# Redesigning a minibinder against a Burkholderiaceae histidine kinase

The target is a histidine kinase from Burkholderiaceae, possibly just one domain of it.

Target sequence: MTVDLVAVADDVIEFYEPTAEEKGIVFDYRRTAPGAIEVHGDRNLLFEALANLVENAIKFAPDAGHVSVHVFHDATGFGITIADDGPGIAPEERQAVLRRFYRSEASRHTPGNGLGLSLTHAVAGMHGMSIRFNDVPTGCSVTLIRNSGAALIRMAD

Starting minibinder: MPRHPMTESDQRVFDLAYQLFEDFEERYDNGETDDTEEDKEEIEEEGEEYILILWRRRERRLARRQ

The two are predicted to dock like this:
């Protein structure tokens, strides 16, 4: 199936606007893509994967904090970056939090969904994408990304 | 949660979540994790809560489409 990733992102943003408003969060959505971003895959899987990332960003951001979502498409590839101004994830735990049912020592103190990131990671792999934790001075910044050299082999139905 | 007719796409979401859950149970039973029995119980509870989250998201999406 051909899915427009921009349309999925638009739907996730609209779905979570009320939740962000309840916490007083500034919800900043930007798109630097010229048009649709077409991927072969499953719309509902992509929705759930992005929903998990956005929901976590809202959950971990402080009250009256900031969450940004940036959809991009350039010469090197395309993707979606979700960032928050919360506590972030320690660099040494980044791979571990993507494993199925992982609970880090740090995450045991913060209410979290251990299966959500695992589902997002699995969905990314099924769509020829990967998850990248960006190095930021504060907060958490995560990108669901497809580099231009990546093969589309996992979702060829 | 009561079952309702679902599209193949809806079913793929739940199938993936159940597969992740089953994979964990297999690894735990085989001694392939560092999880304690208490950790396993917490993970199972979180998994059940996540399934409910998926159902609520689906219901909300369907209601908004109407």
């Amino acid at each position: 199936m051909t899915v427009d990733l921009v349309a999925v992102a638009d739907d996730v943003i609209e779905f979570y606007e009320p939740t962000a408003e309840e916490k007083g969060i500034v919800f900043d959505y930007r798109r630097t893509a010229p048009g649709a971003i077409e991927v072969h895959g499953d719309r509902n899987l992509l929705f759930e994967a992005l929903a998990n990332l956005v929901e976590n960003a809202i959950k971990f951001a402080p009250d009256a904090g900031h969450v940004s979502v940036h959809v991009f498409h350039d010469a090197t590839g395309f993707g979606i970056t979700i960032a928050d101004d919360g506590p972030g994830i320690a660099p040494e735990e980044r791979q571990a939090v993507l494993r199925r049912f992982y609970r880090s020592e740090a995450s045991r103190h913060t209410p979290g969904n251990g299966l959500g990131l695992s589902l997002t990671h699995a969905v990314a792999g099924m769509h020829g994408m990967s998850i990248r934790f960006n190095d930021v001075p504060t907060g958490c910044s995560v990108t669901l990304i497809r580099n231009s050299g990546a093969a589309l082999i996992r979702m060829a139905d | 949660m009561p079952r309702h007719p679902m599209t193949e796409s809806d079913q793929r979401v739940f199938d993936l979540a159940y597969q992740l859950f089953e994979d964990f149970e297999e690894r735990y039973d085989n001694g392939e994790t560092d999880d304690t029995e208490e950790d396993k119980e917490e993970i199972e509870e979180e998994g059940e809560e996540y399934i409910l989250i998926l159902w609520r998201r689906r219901e909300r999406r369907l209601a908004r489409r109407q």

All structures and binding changes here come from computer predictions, not laboratory measurements.

1. The first candidate replaces four binder residues, S9->Q, D23->Y, E42->Q and R57->E, and ranks far below the starting design. No reliable bound structure emerges. The original R57, on the binder's second helix, lies against target F15 and A51, hydrogen-bonds to Y16 and N52, and forms salt bridges with E48 and E55. Glutamate would bring negative charge to that acidic patch, a likely problem, though the binder's salt bridges to target R100 and R108 are given up too.

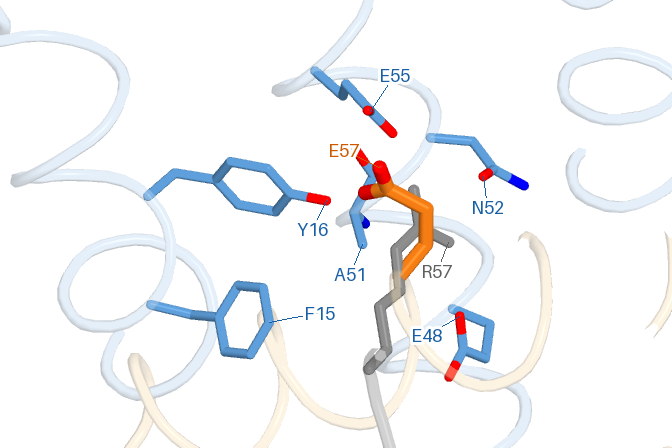
R57->E overlaid on the earlier pose near target E48 and E55, with the old side chain gray, the new one orange and target residues blue. These views use one predicted model apiece and draw its polar contacts as dashes; some don't hold up in repeat predictions, and the text doesn't count them.

2. E42->R, I43->N, R57->F and R61->L are predicted to destabilize the complex severely. The binding mode becomes uncertain. Binder R57 and R61 both pair with target E48, which neither hydrophobic replacement can do. Position 42 would also present a positive charge to target R108, and position 43 a polar group to F101.

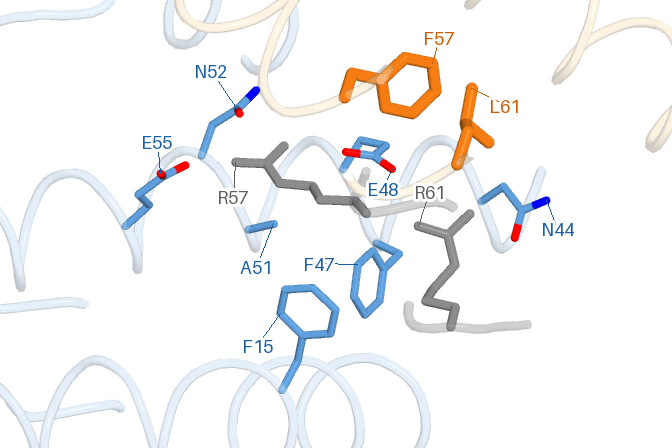
R57->F and R61->L overlaid on the earlier pose, with target F15, F47, E48 and E55.

3. With Y50->W, I53->T and R61->P, computed binding goes down. Tryptophan keeps the tyrosine's contacts with target L115, G116 and L119, but loses its hydrogen bond to N52. Proline gives up target F15, F47 and E48 and may distort the second helix, although binder R58 picks up a salt bridge to E48. Position 53 only grazes target E55 either way.

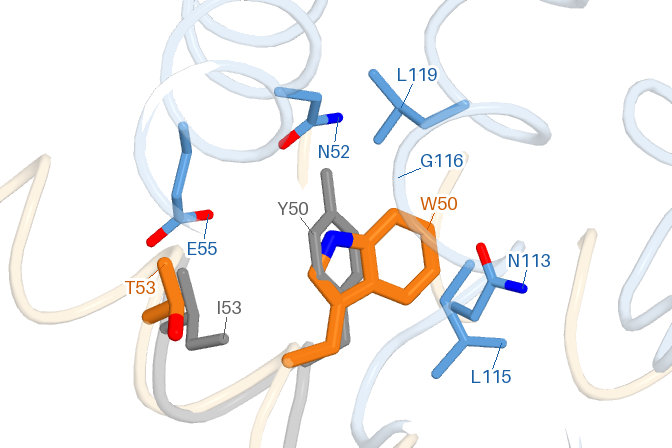
Y50->W and I53->T beside target N52, E55, L115 and L119.

4. Next come L20->Y, E46->D and Y50->I, and predicted affinity decreases sharply. The model cannot place this binder with confidence. Its first helix normally nestles L20 against target R100, L115, S118 and L119, where tyrosine may be too bulky. Isoleucine cannot supply the hydrogen bond to target N52, and the shorter aspartate may not reach R103.

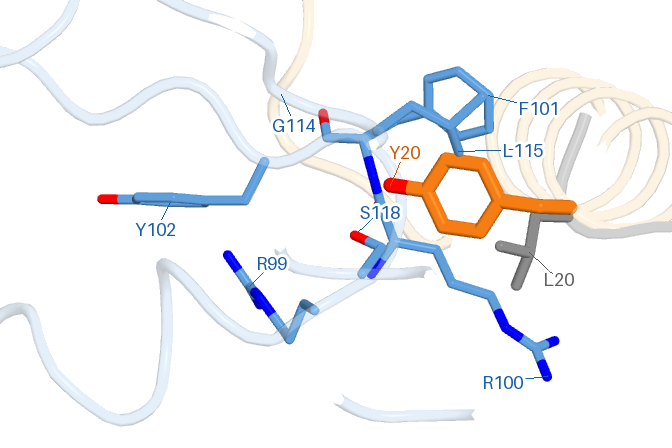
L20->Y overlaid on the earlier pose, near target R100, F101, L115 and S118.

5. The candidate carrying F24->M, Y50->W and R60->Q ranks lower. Methionine still meets target F101 and adds R100, but tryptophan again loses N52. Glutamine stays against target F15 without the arginine's hydrogen bond to its backbone, and binder E42 lets go of target R108. Weaker polar anchoring is a plausible cause, and the starting sequence remains the working design.

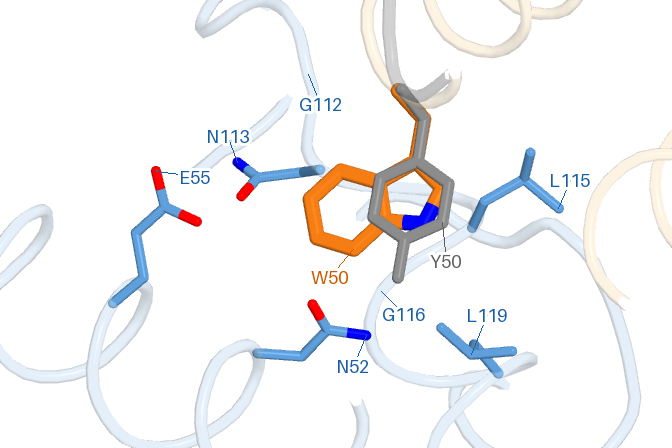
Y50->W among target N52, L115, G116 and L119.

6. Computed binding drops steeply with D10->N, D23->I and R57->N. There is no dependable structure to inspect. Asparagine at 57 is polar, but probably too short to bridge target E48 and E55, and it has no charge to offer them. Isoleucine also removes the acid that pairs with target R100.

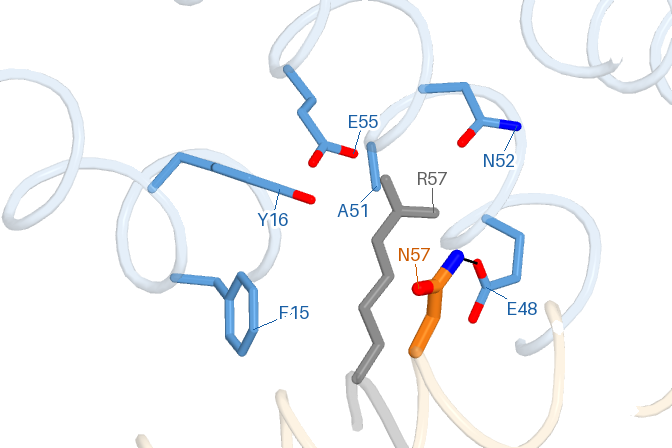
R57->N with target F15, Y16, E48, N52 and E55.

7. F21->Y, F24->Y, D39->E and R58->F are predicted to stabilize the complex. Both tyrosines on the first helix preserve the aromatic packing against target F101, and their hydroxyls may suit a partly exposed site. Position 39 loses its salt bridge to target R108, position 58 makes no lasting contact before or after, and binder R61 gains a hydrogen bond to target N44. No single replacement can be credited, and all four enter the working design.

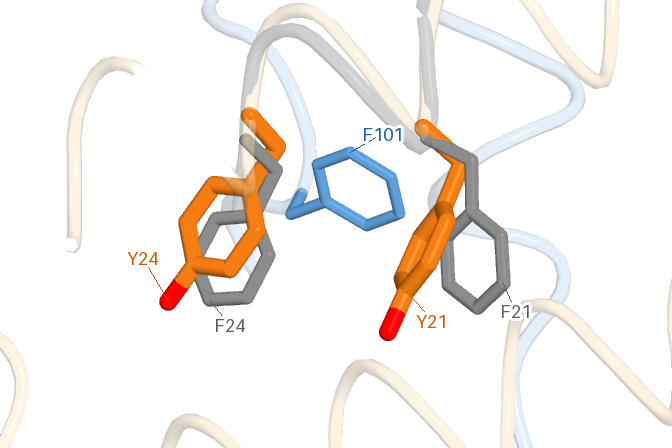
F21->Y and F24->Y next to target F101.

8. With D34->G, E46->G and G47->A, predicted affinity increases. The contacts hardly explain it: position 46 gives up its salt bridge to target R103, which binder I43 now touches, and position 47 still only brushes L115. Alanine may steady the second helix, though glycine next door would do the opposite, and glycine at 34 may ease the loop between the helices. All three are carried forward.

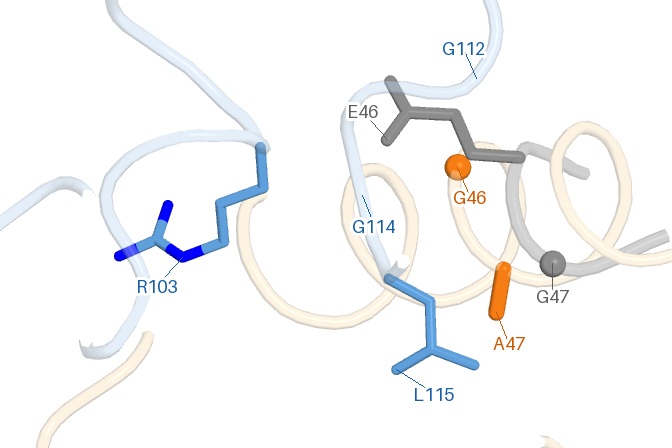
E46->G and G47->A near target R103 and L115.

9. P2->S, Q19->A and E25->L leave computed binding essentially unchanged. None of these positions holds on to the target, before or after. Elsewhere, binder L20 and D23 engage target R100 and binder E49 meets P111, while binder I43 leaves R103. The working design stays as it is.

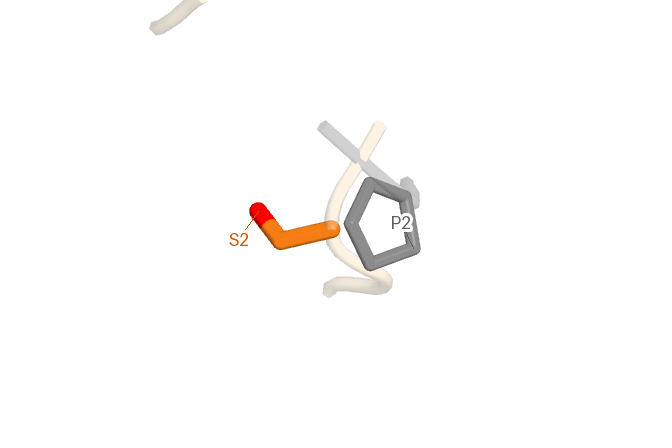
P2->S, with no target residue close enough to draw.

10. The combination I43->V, I53->T and L62->A ranks higher. The smaller valine sits against target F101, a natural hydrophobic partner, where isoleucine had been touching R103. Position 53 remains marginal, and position 62 has no stable contact. Binder R64 loses target E14 and F15, so those contacts look dispensable. Valine's fit may help, but it is not tested alone, and all three replacements join the working design.

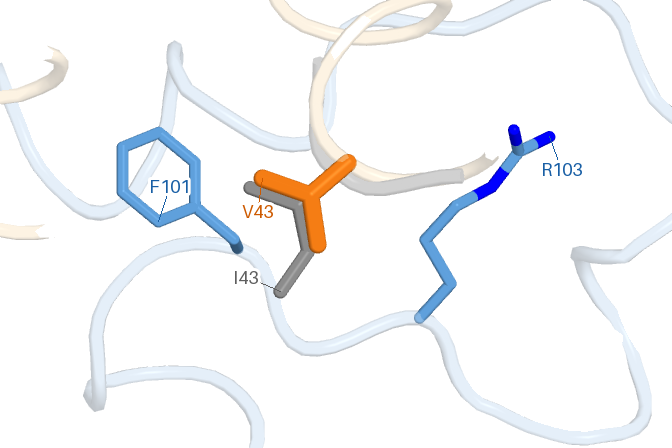
I43->V with target F101 and R103.

11. R3->K, D10->N and E26->R make computed binding go down. Asparagine keeps the hydrogen bond to target N44, the other two positions stay out of steady contact, and binder R64 even regains target F15. The contacts do not account for the decline. The binder does become more positive, which might matter near the target's arginines.

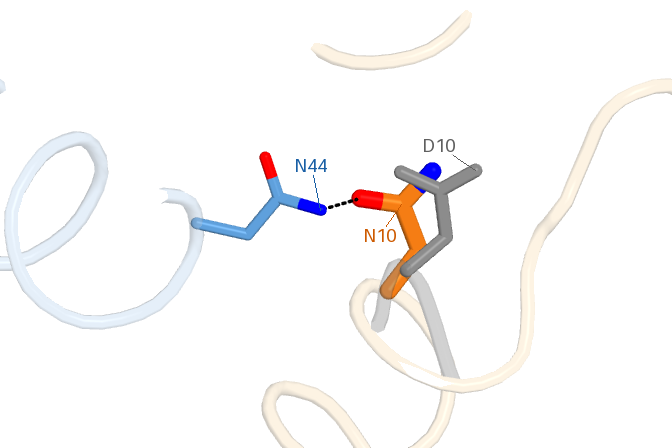
D10->N beside target N44.

12. Predicted affinity decreases greatly with S9->Y, V43->I and Y50->L. Tyrosine at 9 rests on target M1 and N44 but forfeits serine's hydrogen bonds to D42 and N44. Leucine at 50 loses target N52 and only skims L115, G116 and L119, while isoleucine at 43 keeps F101. Both helices lose hydrogen bonds, and a new contact between binder L16 and target M126 apparently cannot compensate.

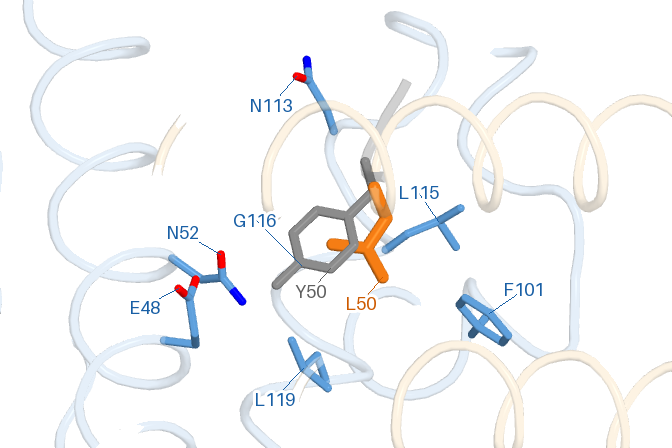
Y50->L near target N52, F101, L115 and L119.

13. A candidate with T7->S, R12->K, L16->K and A17->D ranks much lower. Its placement on the target is unresolved. In the working design, binder L16 touches target L119, and A17 lies just beside L115 and L119. Burying charges against these leucines is probably costly. The other two replacements are chemically milder, and lysine at 12 could in principle still pair with target D42.

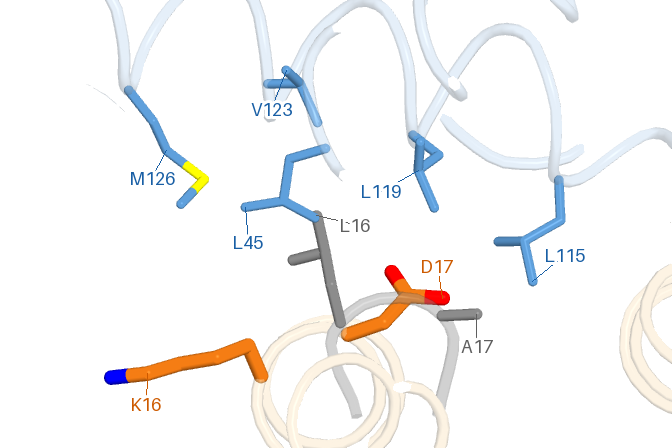
L16->K and A17->D overlaid on the earlier pose, with target L45, L115, L119 and V123.

14. S9->H, D23->E, V43->W and Y50->V are predicted to destabilize the complex. The binder shifts position. Its bulky W43 leaves target F101 for G114 and L115, with a hydrogen bond to the N113 backbone. Valine at 50 loses target N52 and L119, histidine at 9 holds D42 but not N44, and position 23 drifts from R100. Binder A47, I51 and L54 find new contacts with the target's leucines, seemingly not enough to make up the difference.

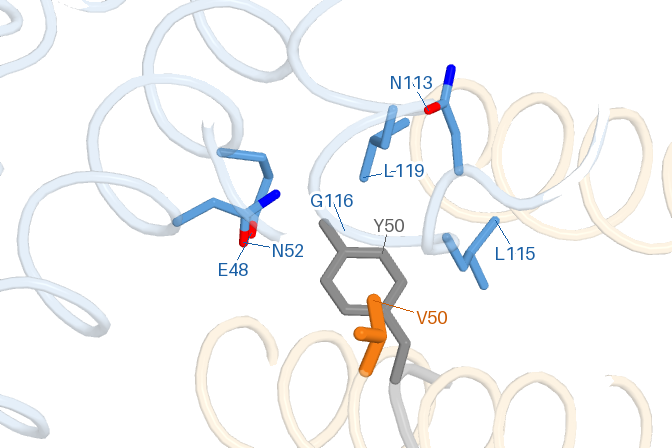
Y50->V with target N52, L115, G116 and L119.

15. With A17->F, A47->D, E49->N and R61->Y, computed binding falls a long way. The prediction settles on no trustworthy arrangement. Both alanines sit close to target L115, so a large ring could crowd it and an acid would lack a partner. Also at risk are the hydrogen bonds from binder E49 to the target's G112 backbone and from binder R61 to target N44.

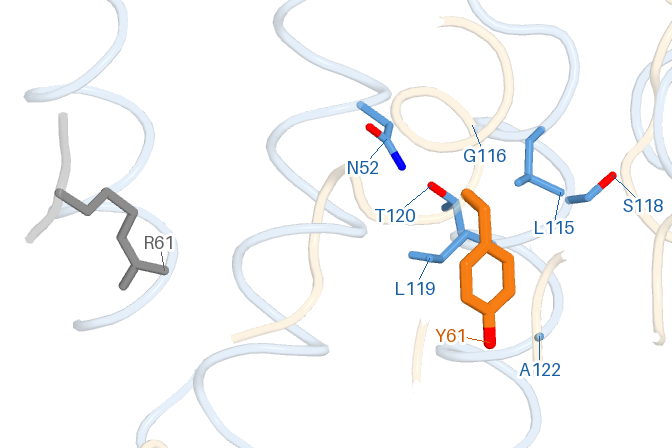
R61->Y overlaid on the earlier pose, with target N52, L115, S118 and L119 among the residues drawn.

16. A17->S, L54->F and R57->Q rank far lower. Again the bound structure is uncertain. Glutamine can hydrogen-bond but, like the earlier replacements at 57, cannot form salt bridges with target E48 and E55. Phenylalanine may also crowd target E48, where binder L54 sits, and serine adds polarity beside L115 and L119.

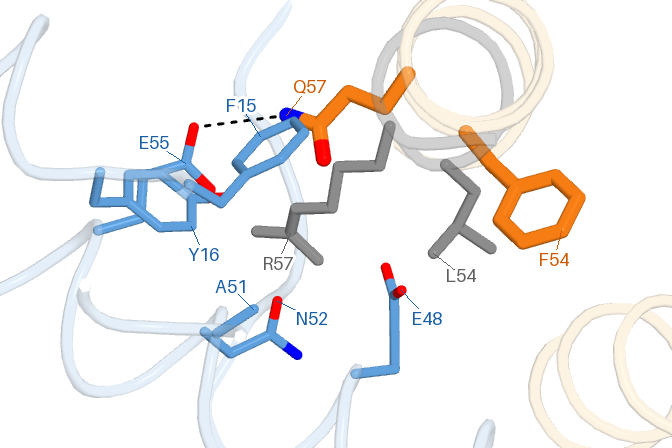
R57->Q and L54->F around target F15, E48, N52 and E55.

17. For E42->Q, E49->S and R61->P, predicted affinity decreases by a wide margin. Glutamine trades a salt bridge with target R108 for a hydrogen bond to R103, and serine loses the G112 backbone. Proline abandons target F15, F47 and N44 and probably disrupts the helix. Binder R56 now pairs with target E55, while binder R60 reaches F47 but comes close to the like-charged R43.

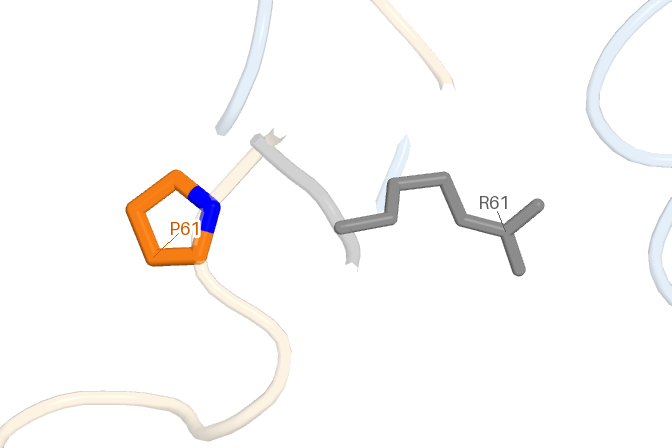
R61->P with the old binder overlaid on the new pose and no target residue close enough to draw.

The best design overall is candidate 10, which ranks far above the start. It carries F21->Y, F24->Y, D34->G, D39->E, I43->V, E46->G, G47->A, I53->T, R58->F and L62->A, and its interface is predicted with confidence.

Final sequence: MPRHPMTESDQRVFDLAYQLYEDYEERYDNGETGDTEEEKEEVEEGAEEYILTLWRRFERRAARRQ

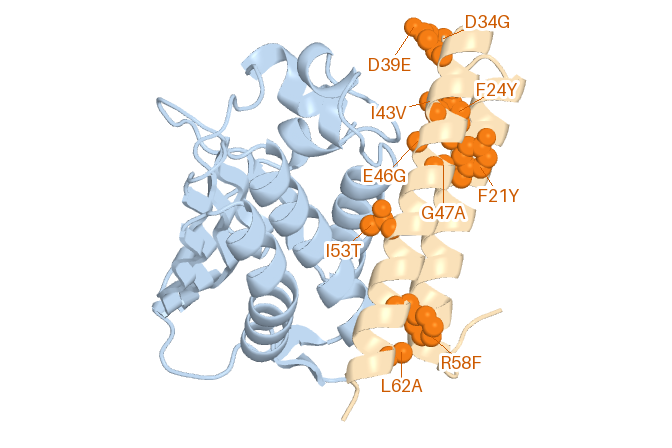
The final complex, with the target pale blue, the binder pale orange and side chains that differ from the start as orange spheres.

So what does this target want? Since replacements always come in groups, the lessons for individual positions are inferences. The predictions most consistently favor two anchors on the binder's second helix. Position 57 calls for arginine, long and positive enough to join target E48 and E55 while hydrogen-bonding to Y16 and N52. Position 50 calls for tyrosine, which covers target L115, G116 and L119 and hydrogen-bonds to N52. Every candidate replacing either ranks lower, as does every one replacing binder R61, which lies against target F15 and F47 along with nearby R60.

Around these, the predictions favor hydrophobic residues at binder 13, 16 and 20, facing target L45, L115 and L119, and small alanines at 17 and 47. Target F101 suits aromatic rings at binder 21 and 24 with a compact valine at 43. At the edges, the best design keeps binder S9, D10 and R12 on target D42 and N44, binder E42 on target R108, and binder E49 on the G112 backbone. The starting salt bridges from binder 39 and 46 appear expendable.

The predictions argue against charges beside the target's leucines, bulky side chains in the snug positions, proline at binder 61, and trading the anchors' hydrogen bonds for hydrophobic contact alone.